The target is a carrier domain-containing protein from Dictyobacter, and the sequence shown may be just one of its domains.

Target sequence: MQQTQTVSQLHYSFSVQDIQQILIDLVSAELNLKGIQGRHNFFDLGCKSLTIRTLQMQLQQQLNCTIPIITFYMHPTIEMLAQHLYRQP

Starting binder sequence: SSEKFSFVFDFSDEKVKKLINLLKEKGLEGLAKKAIAEIKKAIKKRNKVLLEEVLEKFIDEIEIELGGSPSPELMKALSKFVQYVMKVFEKLQ

This is the structural model for those sequences.
């Protein structure tokens, strides 16, 4: 059953809360910070362009999808980005 | 028609001015002006994919010129600029 999923069904394996927690964990590890929440803005936290590219690579791997780098600039908080990614494969 | 478009895309918008001022301090005003011209062309063509590519190219060029580490202030200004540009695009659809 699990092995016959289409690409569109893979996106149902992650809730918006799952994606948000993945982002919090990735940003926390990259910046060595604690207490990161969904409302926080990547650039206020100290993310630089290299940080964003690292997050992109890691997030694409975990979600098995392609995420244009511009997406992080359009949705610069953890919760905005998680919400955007949840709505699309 | 193109004059009406120029009024909608407001070069004097505070988000645009702030980004340009920050880039000017680094000697990159010419880069900004080229990117804005390309952005206007993509919006006029109503081509979202092209617009995103132009924006990504602009960000990449800034990173190259600044040695791969733009300041946090510049990054926030870039993000606000990108959001403004995408909102202008959406309003014209």
């Amino acid at each position: 059953m699990q092995q016959t999923q289409t690409v569109s069904q893979l996106h149902y394996s992650f809730s918006v809360q799952d994606i948000q927690q993945i982002l919090i964990d990735l940003v926390s590890a990259e910046l060595n910070l604690k207490g990161i929440q969904g409302r926080h803005n990547f650039f206020d936290l100290g993310c630089k362009s290299l940080t964003i590219r690292t997050l992109q690579m890691q997030l694409q791997q975990q979600l098995n999808c392609t995420i244009p780098i511009i997406t992080f600039y359009m949705h610069p908080t953890i919760e905005m980005l998680a919400q955007h990614l949840y709505r699309q494969p | 028609s193109s004059e009406k478009f120029s009024f909608v895309f407001d070069f004097s918008d505070e988000k645009v001015k702030k980004l340009i001022n920050l880039l000017k301090e680094k000697g990159l005003e010419g880069l900004a002006k080229k990117a804005i011209a390309e952005i206007k062309k993509a919006i006029k063509k109503r081509n979202k994919v092209l617009l995103e590519e132009v924006l990504e190219k602009f960000i990449d060029e800034i990173e190259i010129e600044l040695g791969g580490s733009p300041s946090p202030e510049l990054m926030k200004a870039l993000s606000k600029f990108v959001q403004y540009v995408m909102k202008v695009f959406e309003k014209l659809q």

All structures and outcomes below come from a structural model, so they are plausible predictions that no measurement has confirmed.

## Mutant 1

Q: What does E63K do in the binder's third helix?

A: Predicted affinity is much lower. Glu63 hydrogen-bonds to target Ser49 and forms a salt bridge with target Arg53, whereas lysine only rests against Ser49. A positive charge near Arg53 may contribute to the loss. The starting binder remains the parent sequence.

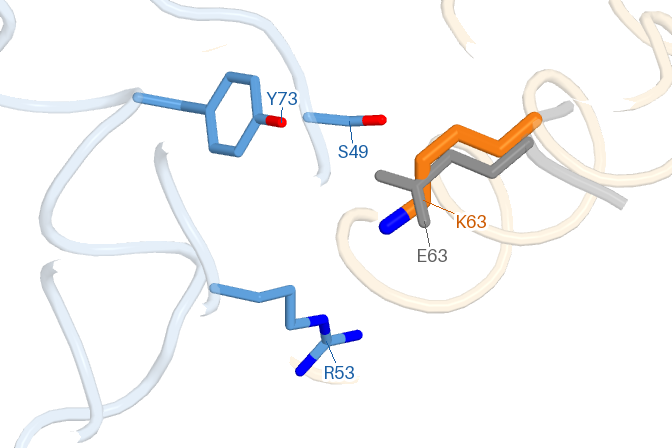
E63K near target Ser49, Arg53 and Tyr73, with the old side chain in gray, the new one in orange and target residues in blue. Dashes in these pictures mark polar contacts in a single prediction; the text goes by what most predictions agree on, which may be fewer bonds.

## Mutant 2

Q: How does arginine fare at the same position, as E63R?

A: The modelled interface is essentially unchanged, and the substitution is not kept. Arg63 also gives up glutamate's polar contacts, and binder Asp60 loses its salt bridge to target Arg53. However, arginine lies against target Leu50 as well as Ser49, which may compensate. Charge alone cannot explain the lysine result.

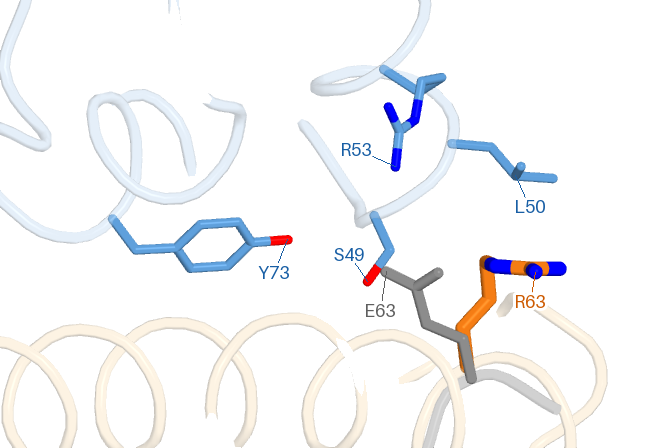
E63R with target Ser49, Leu50, Arg53 and Tyr73.

## Mutant 3

Q: What happens when E63M is combined with K76A in the fourth helix?

A: The modelled interaction gets much weaker, so both are dropped. Met63 touches target Ser49 but cannot replace the hydrogen bond or the salt bridge. Lys76 lies against target Phe43 and pairs with target Asp44, while alanine only grazes Phe43. Either loss could be responsible.

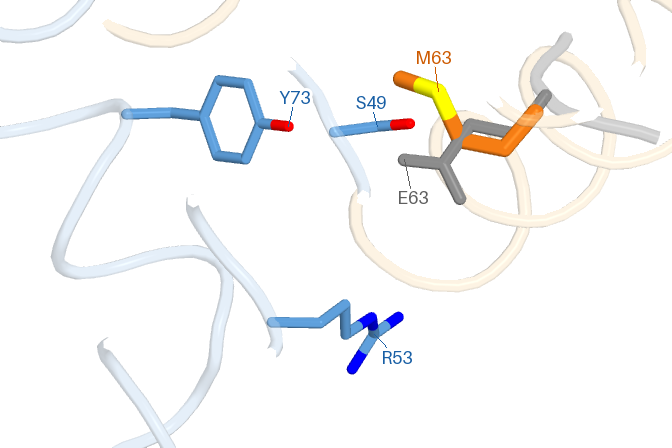
E63M with target Ser49, Arg53 and Tyr73.

## Mutant 4

Q: What is the effect of P72Q, early in the fourth helix?

A: The modelled interface improves. Pro72 hardly reaches target Phe43, but glutamine hydrogen-bonds to the backbone of target Phe43 and Asp44. Binder Ser69 also gains contact with target Lys48 and a hydrogen bond to the backbone of target Ser49. The long, polar side chain probably helps anchor this edge of the interface. This mutant becomes the parent sequence.

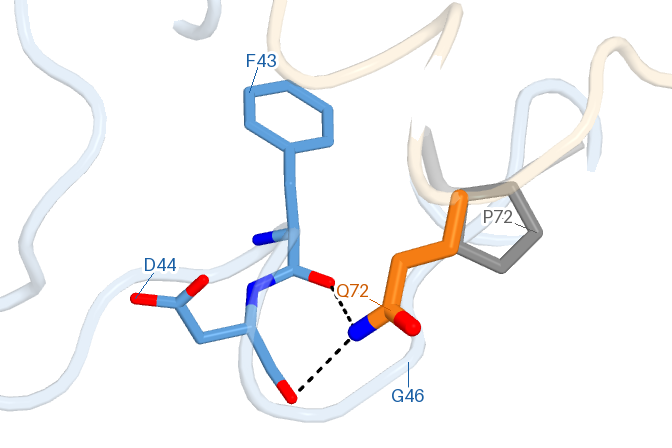
P72Q with target Phe43, Asp44 and Gly46.

## Mutant 5

Q: What follows from Q72F together with S79G, both in the fourth helix?

A: Predicted affinity is far lower, and neither is kept. Phe72 trades glutamine's backbone hydrogen bonds for packing against target Phe43 and Gly46. Ser79 sits against target Phe43 and Tyr73 and bonds to the Tyr73 backbone, whereas glycine scarcely meets either. Glycine can also destabilize a helix, but the two effects cannot be separated here.

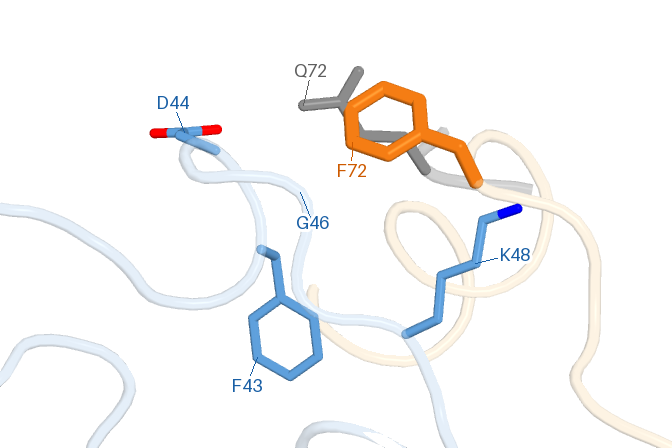
Q72F with target Phe43, Asp44, Gly46 and Lys48.

## Mutant 6

Q: How does the binder respond to L55K in the third helix and Q83W in the fourth?

A: The modelled interface deteriorates sharply, and the pair is discarded. In the parent sequence, Leu55 lies against target Ile70, and Gln83 against target Met74 and Pro76. The model cannot place this mutant reliably, so its contacts are unknown. A charge beside Ile70 or crowding by tryptophan might be the cause.

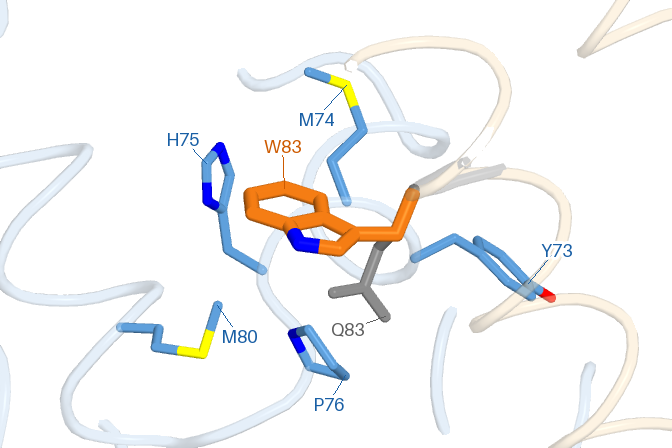
Q83W, overlaid on the parent sequence's pose, with target Tyr73, Met74, His75, Pro76 and Met80.

## Mutant 7

Q: What does Q72I do on its own?

A: The modelled interaction gets weaker, so glutamine stays. Isoleucine settles against Gly46 and Lys48 in a target loop, but its side chain cannot hydrogen-bond to the backbone of target Phe43 and Asp44. This suggests that nonpolar contact here is worth less than a well-placed amide.

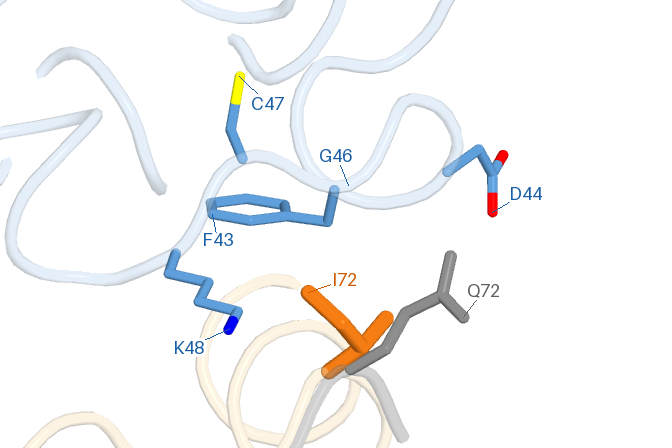
Q72I with target Phe43, Asp44, Gly46, Cys47 and Lys48.

## Mutant 8

Q: What about S69T, in the loop between the binder's third and fourth helices?

A: Predicted affinity is much lower, and serine is retained. Ser69 rests on target Lys48 and hydrogen-bonds to the backbone of target Ser49, while threonine only brushes Lys48. Since threonine still has a hydroxyl, its branched shape may be what fits this loop poorly.

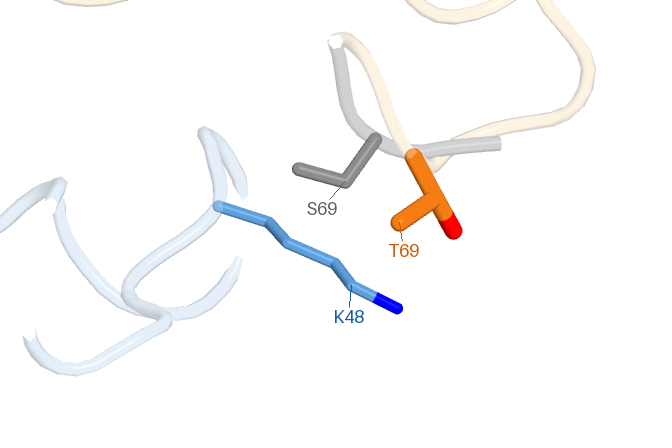
S69T near target Lys48, with the old binder overlaid on the new pose.

## Mutant 9

Q: What comes of removing the hydroxyl at binder position 79 with S79A?

A: The modelled interaction stays about as strong, and the parent sequence stands. Alanine keeps the contact with target Phe43 but loses serine's packing and hydrogen bond with target Tyr73. Binder Gln83 now bonds to the Tyr73 backbone instead, which may explain why the hydroxyl is dispensable.

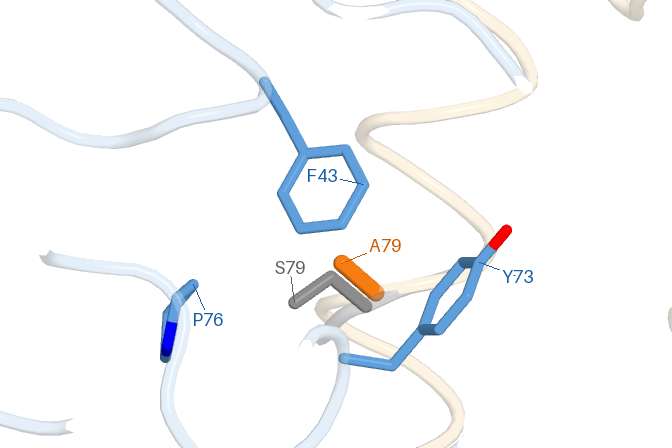
S79A with target Phe43, Tyr73 and Pro76.

## Mutant 10

Q: How do the loop substitutions S69N and P70L fare together?

A: Predicted affinity is about the same, and neither is adopted. Asn69 has no lasting contact with the target, giving up serine's hold on target Lys48 and Ser49. Binder residue 70 only skims the target as either proline or leucine. The contacts do not explain why this is tolerated when S69T is not.

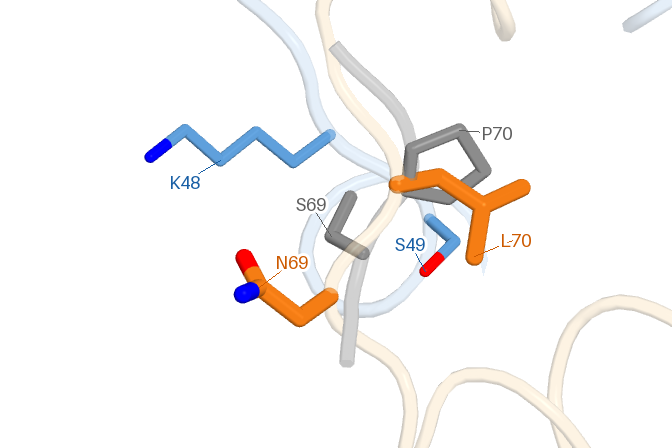
S69N and P70L with target Lys48 and Ser49.

## Mutant 11

Q: What results from E56Q in the third helix with V82A in the fourth?

A: Predicted affinity is higher, and both enter the parent sequence. Glu56 lies against target Ile69 and Ile70 and bonds to the Ile70 backbone. Glutamine keeps these contacts and adds a bond to the Ile69 backbone. Val82 packs against target Ile70, Tyr73 and Met74, while alanine only grazes Ile70 and Met74. Binder Ser69 also gains a hydrogen bond to target Ser49. A neutral amide plausibly suits this hydrophobic patch better than a charge, but neither substitution is tested alone.

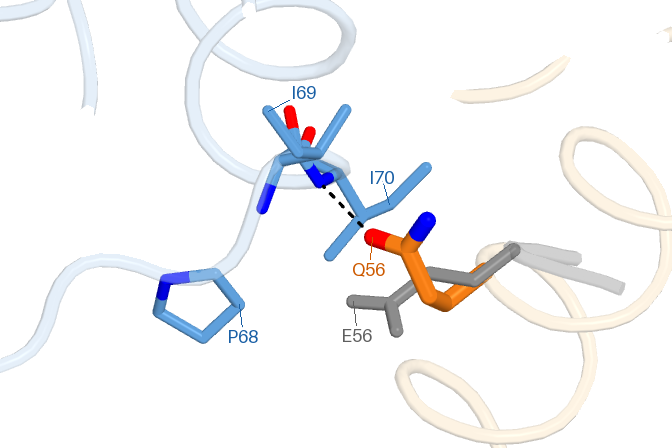
E56Q with target Pro68, Ile69 and Ile70.

## Mutant 12

Q: What does S79R do in the fourth helix?

A: The modelled interface deteriorates greatly, so serine stays. No dependable binding pose emerges for this mutant. Ser79 sits against target Phe43 and Tyr73, and alanine is tolerated there, so arginine is probably too large or too charged for the space.

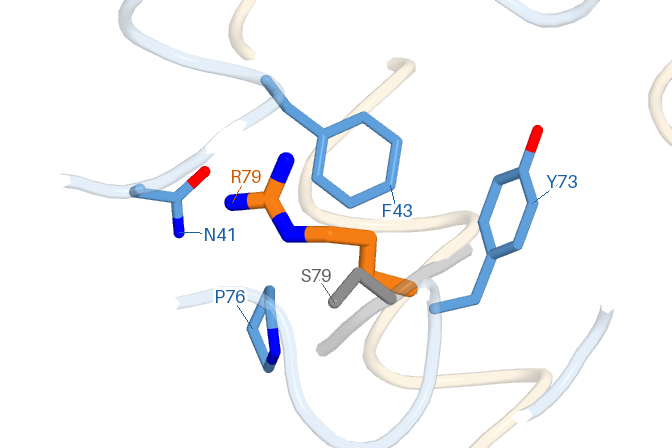
S79R with target Asn41, Phe43, Tyr73 and Pro76.

## Mutant 13

Q: What happens with Q72N and A82L in combination?

A: The modelled interaction gets weaker, and both are set aside. Asn72 keeps glutamine's bond to the backbone of target Phe43 and adds one to target Lys48. Leu82 packs against target Ile70 and Tyr73, where alanine makes little contact, but binder Leu55 loses touch with Ile70. The contacts give no clear cause, though leucine may displace its neighbor.

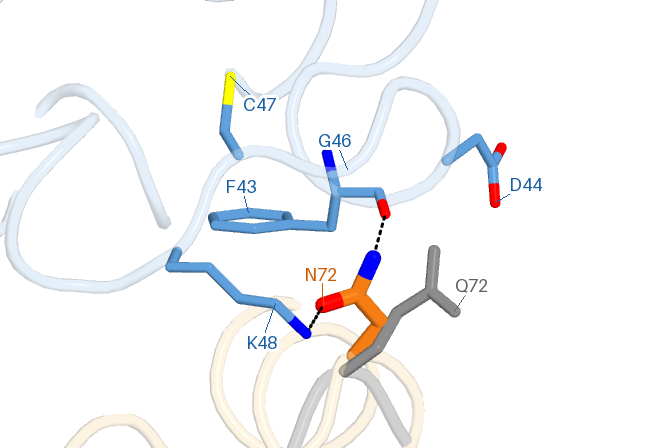
Q72N with target Phe43, Asp44, Gly46, Cys47 and Lys48.

## Mutant 14

Q: How does M75R affect the fourth helix's contact with the target?

A: Predicted affinity is lower, and methionine is retained. Met75 nestles against target Phe43, Lys48 and Tyr73. Arginine keeps the first two and hydrogen-bonds to the backbone of target Cys47, but loses Tyr73. A flexible nonpolar side chain seems better suited to this aromatic surface.

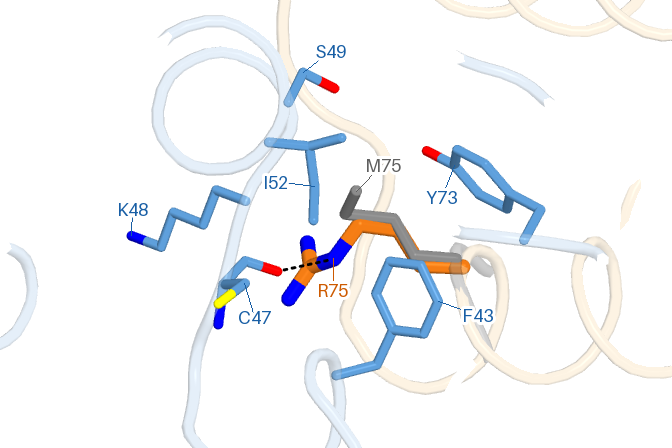
M75R with target Phe43, Cys47, Lys48, Ser49, Ile52 and Tyr73.

## Mutant 15

Q: What is the result of K76R, one residue further along?

A: The modelled interface shows no real change, and lysine stays. Both side chains form a salt bridge with target Asp44, so either positive residue appears to serve.

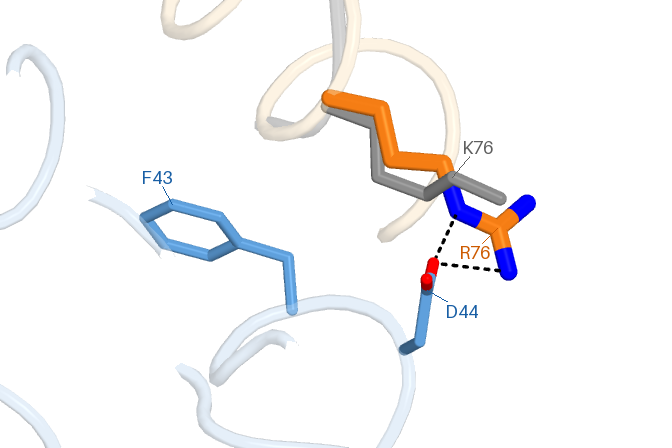
K76R with target Phe43 and Asp44.

## Mutant 16

Q: What do L55M and E63L do together in the third helix?

A: The modelled interaction gets far weaker, and the pair is dropped. Met55 lies against target Ile70 just as leucine does. Leu63 touches target Ser49 without glutamate's hydrogen bond, and binder Ser69 loses its own bonds to Ser49. Disruption of this polar cluster is the likelier cause, although L55M cannot be ruled out.

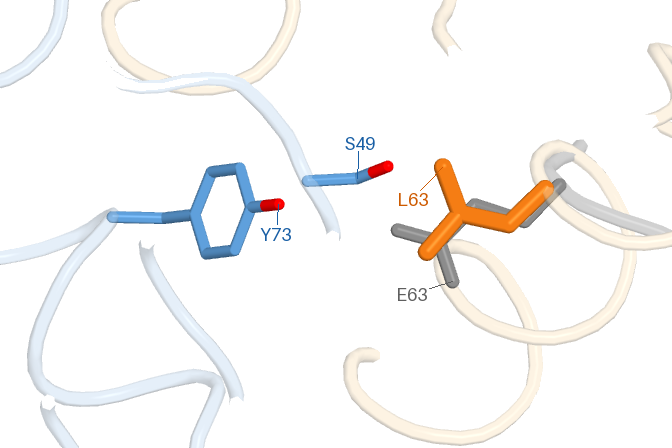
E63L with target Ser49 and Tyr73.

## Mutant 17

Q: What about Q56M paired with L78Y in the fourth helix?

A: Predicted affinity is much lower, so the parent sequence stands. Met56 still covers target Ile69 and Ile70 but loses the hydrogen bonds to their backbone. Tyr78 keeps leucine's contact with target Tyr73 and also reaches Ile70. Meanwhile, binder Leu55 leaves Ile70, and binder Ser69 loses its bonds to target Ser49. Lost hydrogen bonds, added bulk or both could be responsible.

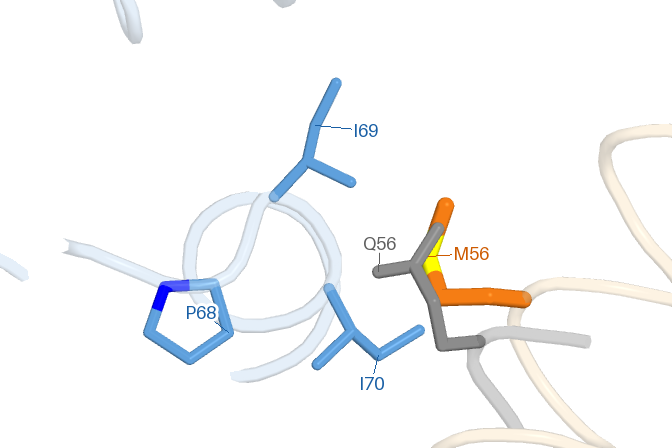
Q56M with target Pro68, Ile69 and Ile70.

## Mutant 18

Q: How does the combination of Q56N and S79T fare?

A: The modelled interface deteriorates, and neither is kept. The shorter Asn56 still bonds to the backbone of target Ile70, but loses its packing there and the bond to target Ile69. Thr79 keeps the bond to target Tyr73, while its packing shifts from target Phe43 to Pro76. Either small change in fit may account for the loss.

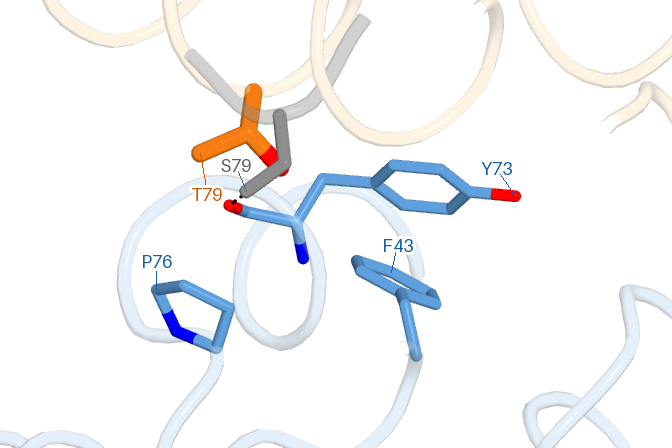
S79T with target Phe43, Tyr73 and Pro76.

## The resulting binder

Q: Which design is best overall?

A: Mutant 11, which carries E56Q, P72Q and V82A. Its predicted affinity is far higher than that of the starting binder, and the model is confident in its interface.

Final binder sequence: SSEKFSFVFDFSDEKVKKLINLLKEKGLEGLAKKAIAEIKKAIKKRNKVLLEEVLQKFIDEIEIELGGSPSQELMKALSKFAQYVMKVFEKLQ

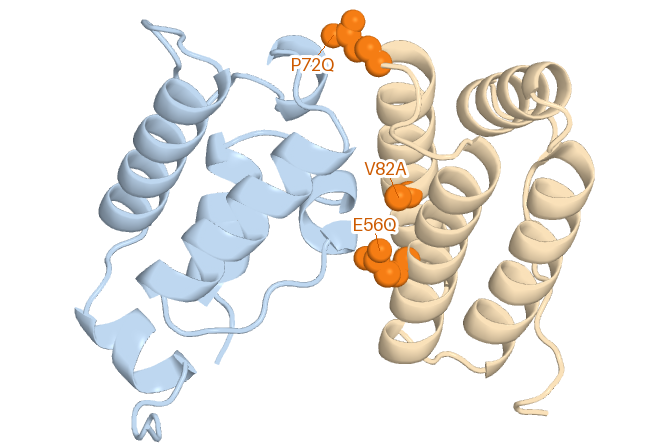
The whole final complex, with the target in pale blue, the binder in pale orange and side chains that differ from the start as orange spheres.

## What the target wants

Q: What do the predictions favor in a binder for this target?

A: They favor a nonpolar center bordered by well-placed polar groups. Binder Leu55 covers target Ile70, while binder Ile59, Met75 and Leu78 gather around target Tyr73, with Met75 also reaching target Phe43. Binder Glu52 and Gln83 lie against target Met74. Position 79 suits a small residue, serine or alanine, and the best design also has alanine at 82.

Around this center, the predictions favor glutamine at binder positions 56 and 72, reaching the target backbone at Ile69 and Ile70 and at Phe43, respectively. The evidence is firmer for 72, which is tested alone. Binder Glu63 and Ser69 hydrogen-bond to target Ser49, although E63R and the S69N and P70L pair are tolerated. Lysine or arginine at binder position 76 pairs with target Asp44.

The clearest things to avoid in the binder are lysine at 63, threonine at 69, isoleucine at 72, and arginine at 75 or 79. More broadly, every mutant that puts a hydrophobic side chain in place of a hydrogen-bonding one at 56, 63 or 72 has lower predicted affinity, though most also carry a second substitution.